The target, a LarC family nickel insertion protein from Pseudonocardia: MLLAALVDAGADLDVVAEHVGRLGVEPMTLRRTLVERHAIGAVKIDVLAPADAEHRTWKGVRALLDAADLPGPVAALAHDAFARLAAAEGRVHRIDPQDVHFHEVGALDALADVVGVASALHLLELDELHASPVALGSGTSRGSHGLIPVPAPATLEILRAAQAPCYAGPSPREMCTPTGAALLAAAVTTWGQLPRMVPRAIGVGAGSRDLAEVPNVVRLVVGDRA

The starting binder, a 121-residue nanobody: QWQLVESGGGLVQAGGSLRLSCTASGFLFRIRPTGWYRQTAGNEREWVAFILRTGGPVYADSVEGRFTISRDNAKNTVYLQMNSLKPEDTAVYYCAAAAGRGSDPDGSLYWGQGTPVTVSS

Co-folded model of the target and the binder:
Amino acid sequence: MLLAALVDAGADLDVVAEHVGRLGVEPMTLRRTLVERHAIGAVKIDVLAPADAEHRTWKGVRALLDAADLPGPVAALAHDAFARLAAAEGRVHRIDPQDVHFHEVGALDALADVVGVASALHLLELDELHASPVALGSGTSRGSHGLIPVPAPATLEILRAAQAPCYAGPSPREMCTPTGAALLAAAVTTWGQLPRMVPRAIGVGAGSRDLAEVPNVVRLVVGDRA
Amino acid sequence: QWQLVESGGGLVQAGGSLRLSCTASGFLFRIRPTGWYRQTAGNEREWVAFILRTGGPVYADSVEGRFTISRDNAKNTVYLQMNSLKPEDTAVYYCAAAAGRGSDPDGSLYWGQGTPVTVSS
Repeated sequence: MLLAALVDAGADLDVVAEHVGRLGVEPMTLRRTLVERHAIGAVKIDVLAPADAEHRTWKGVRALLDAADLPGPVAALAHDAFARLAAAEGRVHRIDPQDVHFHEVGALDALADVVGVASALHLLELDELHASPVALGSGTSRGSHGLIPVPAPATLEILRAAQAPCYAGPSPREMCTPTGAALLAAAVTTWGQLPRMVPRAIGVGAGSRDLAEVPNVVRLVVGDRA
Repeated sequence: QWQLVESGGGLVQAGGSLRLSCTASGFLFRIRPTGWYRQTAGNEREWVAFILRTGGPVYADSVEGRFTISRDNAKNTVYLQMNSLKPEDTAVYYCAAAAGRGSDPDGSLYWGQGTPVTVSS
């Protein structure tokens, strides 16, 4: 959702794809499509990659980021997002963050999402990023060992550590993943309502699920303070 | 019109400390990710530490725990405190800031002139 909203708002997806490709992992394609969510037009970004990708440790991901020759701001933001993920997973599982295996977030699509969002934020030349409180969803979702609560334990731990405001709604489904929470925690400068601004560009990014209750989209407004 | 000026480099023995400074003119560090790269002889520049827009510091693995990056917004200056220096830290250190030229895949960075650091054994 975040990458798609940033691309729809004007981030150059070809440059984003170049940065993602510098990770030097299995070939990945970022596919942009136009979709509707409850009559709202949105961009969806799919990561097309080999199905047999290995899950990586935080140590392994750090090595990839250090070697990738990314612009410093992109590398630093991606590093911070994954470090927040590792700290949260380590706390949830009571293990050293350096030894954390990213079962859900070490896959190729998570690498592409984190580096892609970091790249897109850099390309938009933003001074500030404001976010509303995080909509978490509620209920349960299926994990590898049965049903797990929504929000995921790592999502809550990331938001707790960042002191990020959140709420349980509007869907009985997961609306914020651990990766999404980590990216927001690393990138958001101010939490609250939309600031007084003059809008110049609008982006709408769709999630993978078309929820019956609400449009599953992130809306991004790019502009200047008023 | 953007300029970055580094200072504080020099010769130090292993285990010693140095503090690098980078002062900007033409823009404010508080609104741009800013940090340090270094370049050893015969190698490409590598990032060392950055301050994100949030003010959060981030470090490369090779320097984490030994180096501290900070920002003084009143002086428009970024510092790199380098402790427990090793001969492997010998490099030219460059200040860099995000300039944002959105279509360039190599990123849009402004660079300082560099300040050499030599760590003797």

Residues are numbered sequentially along each chain, not by an antibody scheme. All structures and binding effects here were computed rather than measured, and may be mistaken.

The site centred on a target helix spanning Gly72 to Asp80, whose small side chains left room for larger ones from the binder. The nanobody covered it with framework Tyr37 and Trp47 and CDR2 Phe50, Leu52 and Val58. Other CDR2 residues reached the target near Leu126 and Ala187, while framework Asp61 and Glu64 formed salt bridges with target Arg62. Each trial made one replacement in the best design so far, called the reference.

## Trial 1: F50K

With F50K in CDR2, predicted binding deteriorated sharply relative to the reference. Phe50 had rested against target Gly72, Pro73 and Ala76, whereas the lysine variant could not be placed reliably. That nonpolar patch probably suited a flat ring far better than an unpaired charge. Phe50 stayed.

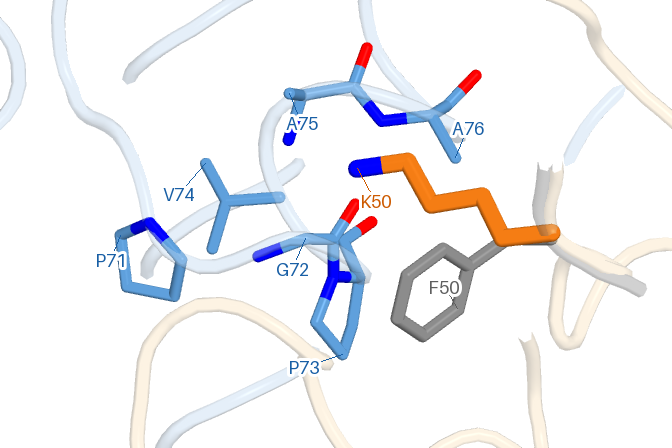
F50K laid onto the earlier pose, with the old side chain gray, the new one orange and target residues Pro71 to Ala76 blue. Only one of the repeated predictions is pictured each time, with dashes for its possible hydrogen bonds; the text follows the consensus of the predictions, so the two can differ.

## Trial 2: P105R

Next came P105R in CDR3, predicted to bind about as tightly as the reference. Pro105 had contacted target Val15, Glu18 and His19; arginine only grazed target Glu125. Binder Asp106 lost its salt bridge to target Arg22, but binder Arg101 gained one to target Asp224, and the binder's Gly107 backbone hydrogen-bonded to target His122. Gains and losses may have cancelled, and the replacement was not kept.

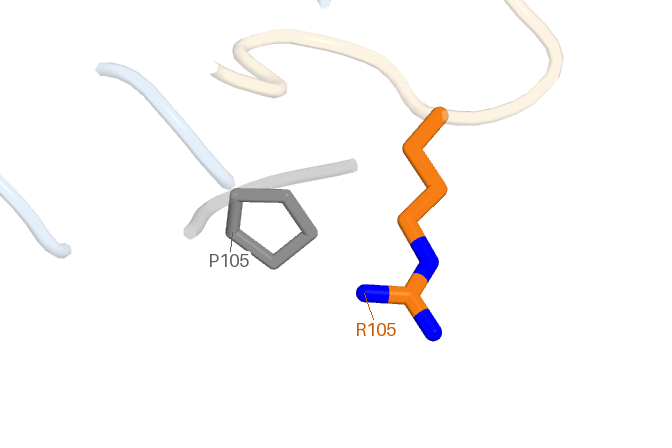
P105R, with the old binder laid onto the new pose and no target residue close enough to draw.

## Trial 3: T54A

The modelled interaction suffered greatly with T54A in CDR2. Thr54 had fitted against target Ala187 and Thr189, and alanine left no dependable binding arrangement. Threonine's branched shape or its hydroxyl may have helped seat the loop, and it remained.

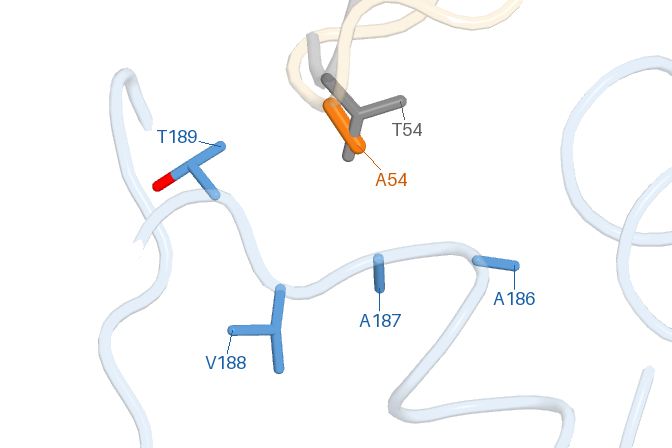
T54A beside target Ala186, Ala187, Val188 and Thr189.

## Trial 4: L109E

The L109E variant looked like a better binder in the prediction and became the reference. Both side chains at this CDR3 position lay against target Pro73. Meanwhile, binder Pro105 and Asp106 lost their contacts with target Glu18 and Arg22, respectively. Glutamate can pack through its carbon stem while exposing its charge to water, but the contacts did not explain the gain.

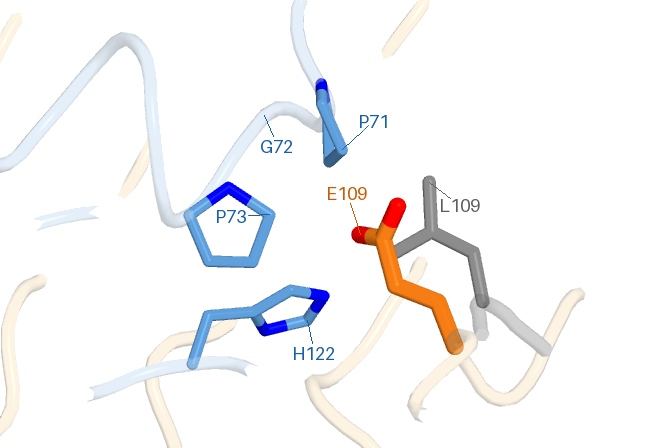
L109E with target Pro71, Gly72, Pro73 and His122.

## Trial 5: R32I

For R32I in CDR1, the prediction was a large impairment. In the reference, Arg32 formed a salt bridge with target Asp127; with isoleucine, no convincing complex emerged. A branched hydrocarbon may have suited this acidic neighbourhood poorly or altered the shape of CDR1. Arg32 was retained.

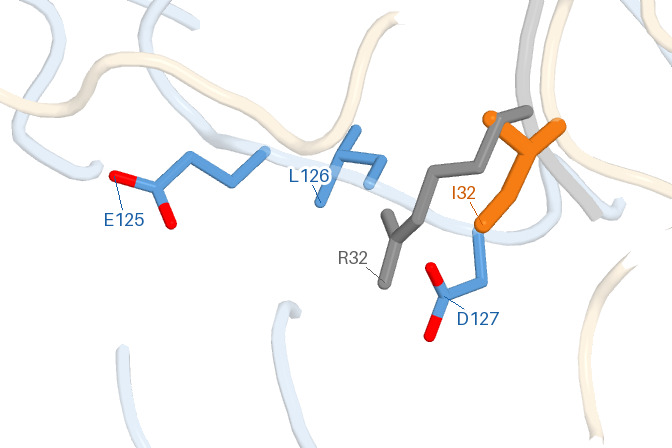
R32I near target Glu125, Leu126 and Asp127.

## Trial 6: S103K

With S103K in CDR3, computed binding deteriorated, and the reference stood. Serine had brushed target Glu125, while lysine made only glancing contact with target Asp12 and Val15. Despite the nearby acids, the added positive charge found no salt bridge.

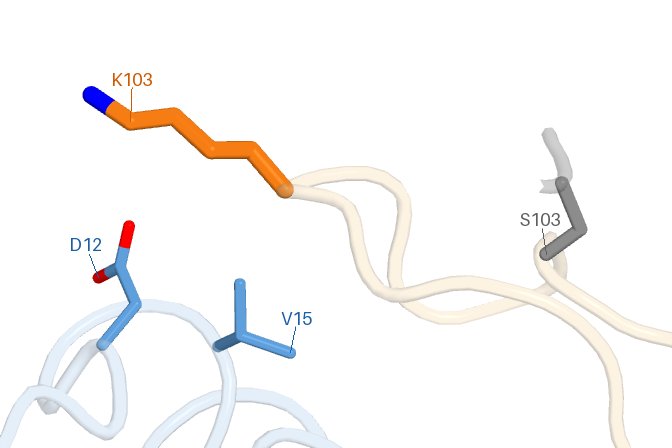
S103K near target Asp12 and Val15, with the old binder laid onto the new pose.

## Trial 7: G56S

The replacement evaluated here was G56S in CDR2, which gave a tighter predicted binder and was carried forward. Glycine had no consistent target contact, whereas serine lightly touched target Asp80 and Arg84. A small hydroxyl group suits such charged surroundings, though the contact was so faint that reduced loop flexibility was also a plausible cause.

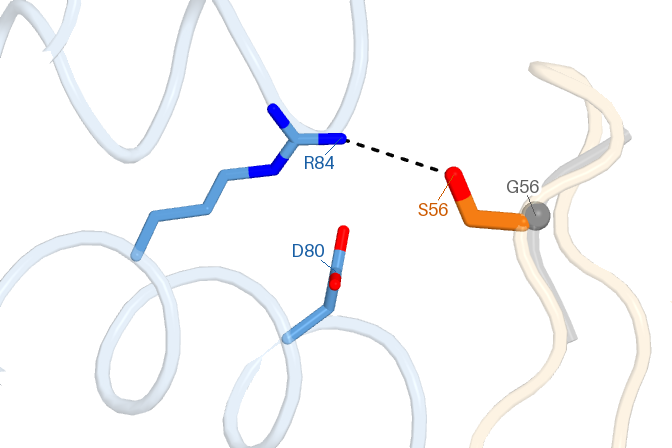
G56S beside target Asp80 and Arg84.

## Trial 8: S103K

The predicted interaction suffered when S103K was tried on the updated reference. Here Ser103 hydrogen-bonded to target Glu125, which lysine merely skimmed. A short, well-placed hydroxyl seemed more useful than a charge on a long, mobile chain, and serine stayed.

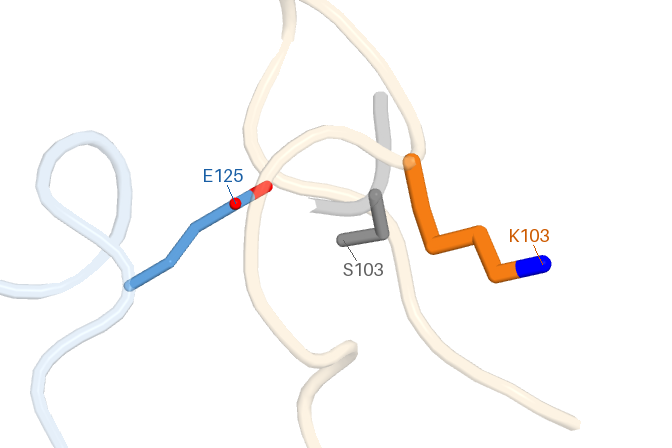
S103K beside target Glu125.

## Trial 9: L28T

The L28T variant looked better than the reference in predicted binding and took its place. Neither residue at this CDR1 position made lasting contact with the target, so the contacts left the gain unexplained. Binder Arg32 even lost its salt bridge to target Asp127, suggesting that the cost of R32I had involved more than that bond.

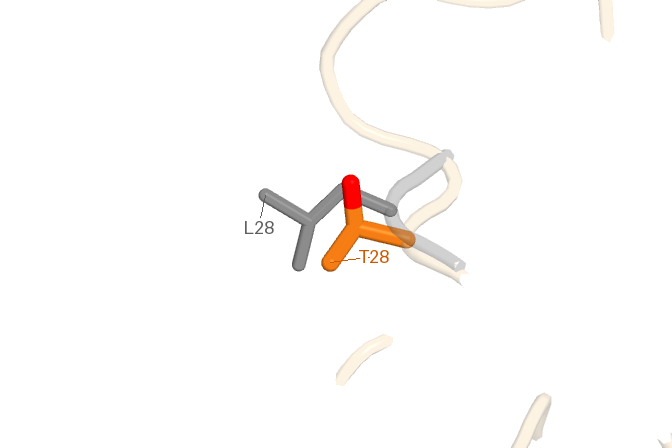
L28T, with no target residue close enough to draw.

## Trial 10: R53S

R53S in CDR2 brought a severe predicted impairment and was dropped. Arg53 had hydrogen-bonded to the backbone of target Leu126, while serine only grazed target Asp127 and Thr189. It was probably too short to reach the same partner. The salt bridge from binder Arg32 to target Asp127 returned without making up the loss.

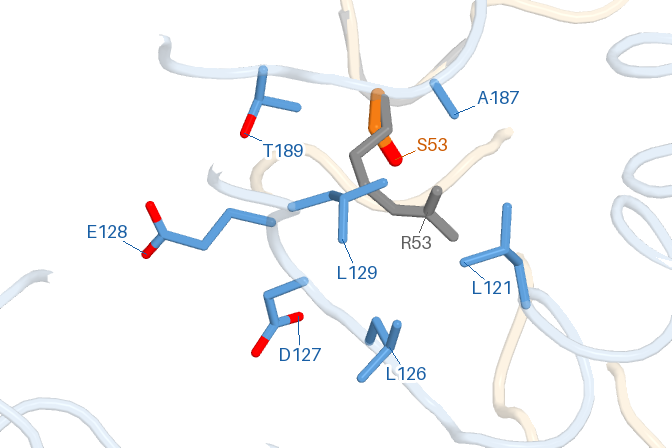
R53S among target residues including Leu126, Asp127, Ala187 and Thr189.

## Trial 11: S103K

With S103K on the reference carrying Thr28, predicted binding deteriorated steeply. The hydrogen bond to target Glu125 again gave way to a marginal touch, and binder Trp47 also lost its packing against target Gly72. The disturbance may therefore have spread to the central helix. The reference was unchanged.

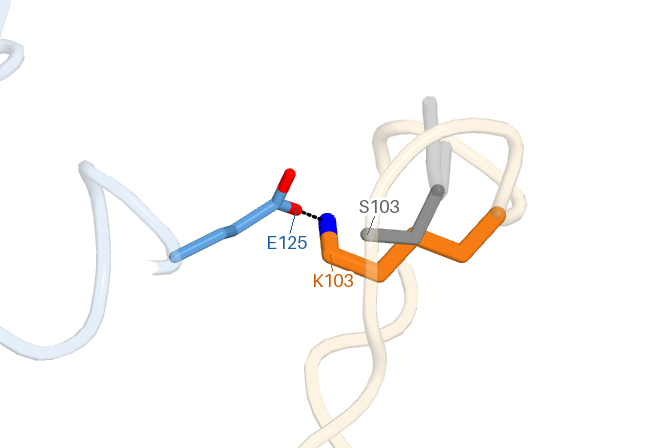
S103K with target Glu125.

## Trial 12: G107A

G107A in CDR3 yielded a looser predicted binder and was set aside. The Gly107 backbone had hydrogen-bonded to target His122 and Glu125; alanine held no stable contact. Glycine permits backbone angles and close approaches that a methyl group hinders, which probably mattered here.

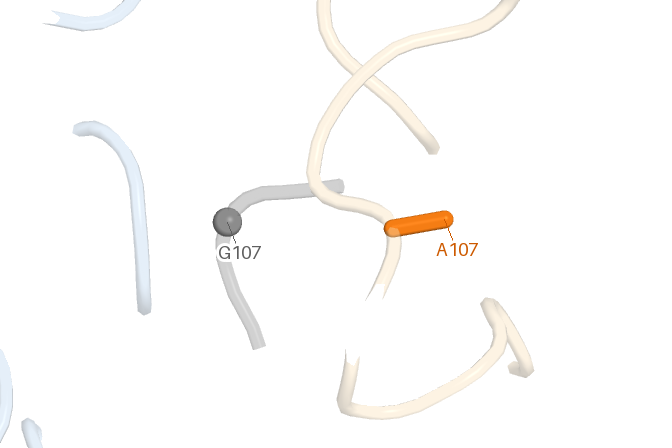
G107A, with the old binder laid onto the new pose and no target residue within drawing range.

## Trial 13: S103R

The computed interaction suffered with S103R, which was not kept. Arginine gave up serine's hydrogen bond to target Glu125 and found no regular partner, while binder Trp47 again parted from target Gly72. Together with the lysine trials, this suggested that long, positive side chains fitted this position poorly.

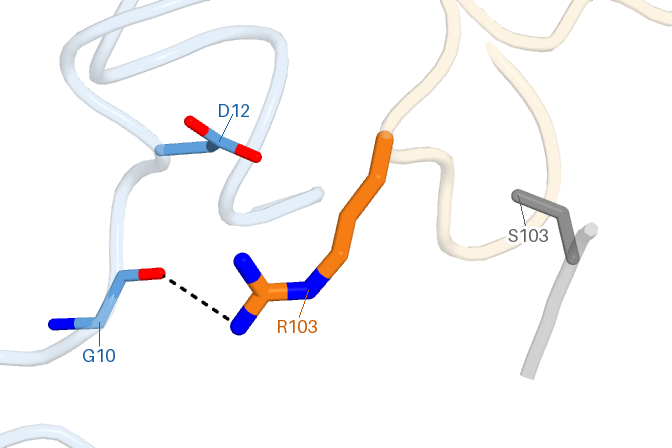
S103R near target Gly10 and Asp12, with the old binder laid onto the new pose.

## Trial 14: S108G

The S108G variant looked like a worse binder in the model, so serine remained. Ser108 had lightly touched target His122 and Glu125; glycine brushed only His122. Binder Pro105 regained contacts with target Val15, Glu18 and His19. Extra flexibility may have let CDR3 drift into a less favourable arrangement.

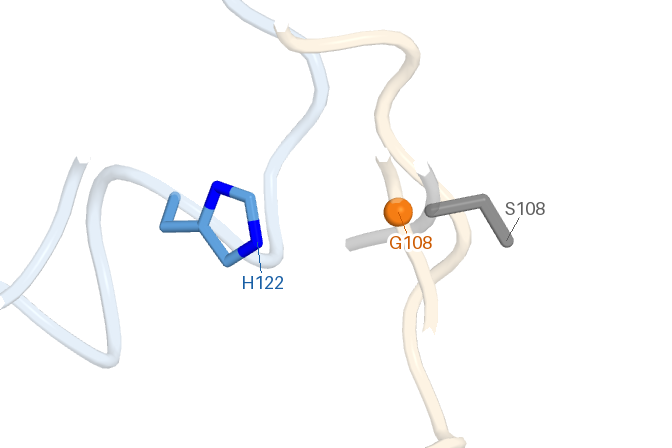
S108G beside target His122.

## Trial 15: L52D

For L52D in CDR2, the prediction was a major impairment. Leu52 had nestled against target Ala76, Leu77 and Asp80, but the variant had no trustworthy placement. Aspartate likely removed nonpolar packing while bringing a repelling charge near target Asp80. Leu52 stayed.

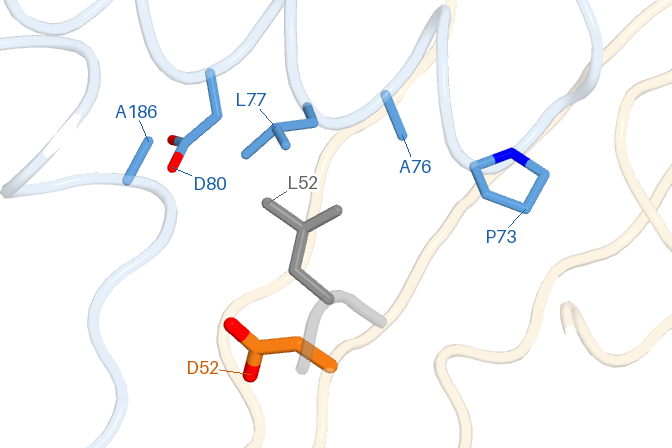
L52D laid onto the earlier pose, with target Pro73, Ala76, Leu77, Asp80 and Ala186.

## The resulting design

The best design carried L28T, G56S and L109E and was predicted to bind far better than the starting nanobody.

Its sequence: QWQLVESGGGLVQAGGSLRLSCTASGFTFRIRPTGWYRQTAGNEREWVAFILRTGSPVYADSVEGRFTISRDNAKNTVYLQMNSLKPEDTAVYYCAAAAGRGSDPDGSEYWGQGTPVTVSS

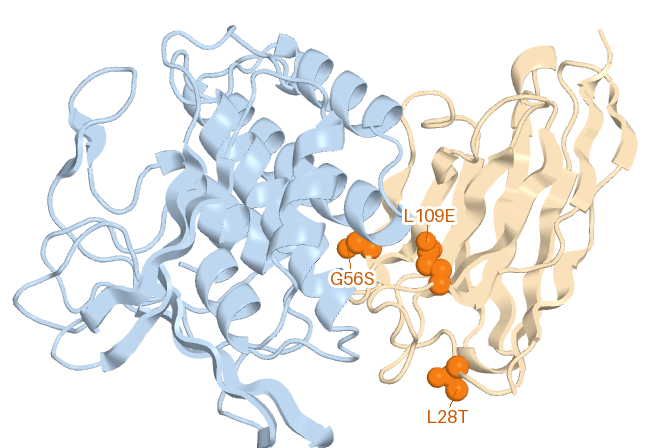
The whole final complex, with the target pale blue, the binder pale orange and side chains that differ from the start as orange spheres.

The predictions favoured an aromatic and aliphatic face against the target's central helix, notably binder Phe50 and Leu52. Binder Tyr37, Trp47 and Val58 shared that face, and Asp61 and Glu64 paired with target Arg62, although none of these five was varied.

Around that core, the models preferred binder Thr54 against target Ala187, a long Arg53 reaching the target's Leu126 backbone, and arginine over isoleucine at binder position 32. In CDR3, they favoured small residues, Ser103, Gly107 and Ser108, near target His122 and Glu125. The predicted gains came from more polar residues at binder positions 28, 56 and 109, none of which made a strong new contact.

The changes to avoid, according to these predictions, were charges in the nonpolar core, shorter side chains at binder positions 53 and 54, long positive ones at 103, and replacements that removed the glycine at 107 or introduced one at 108.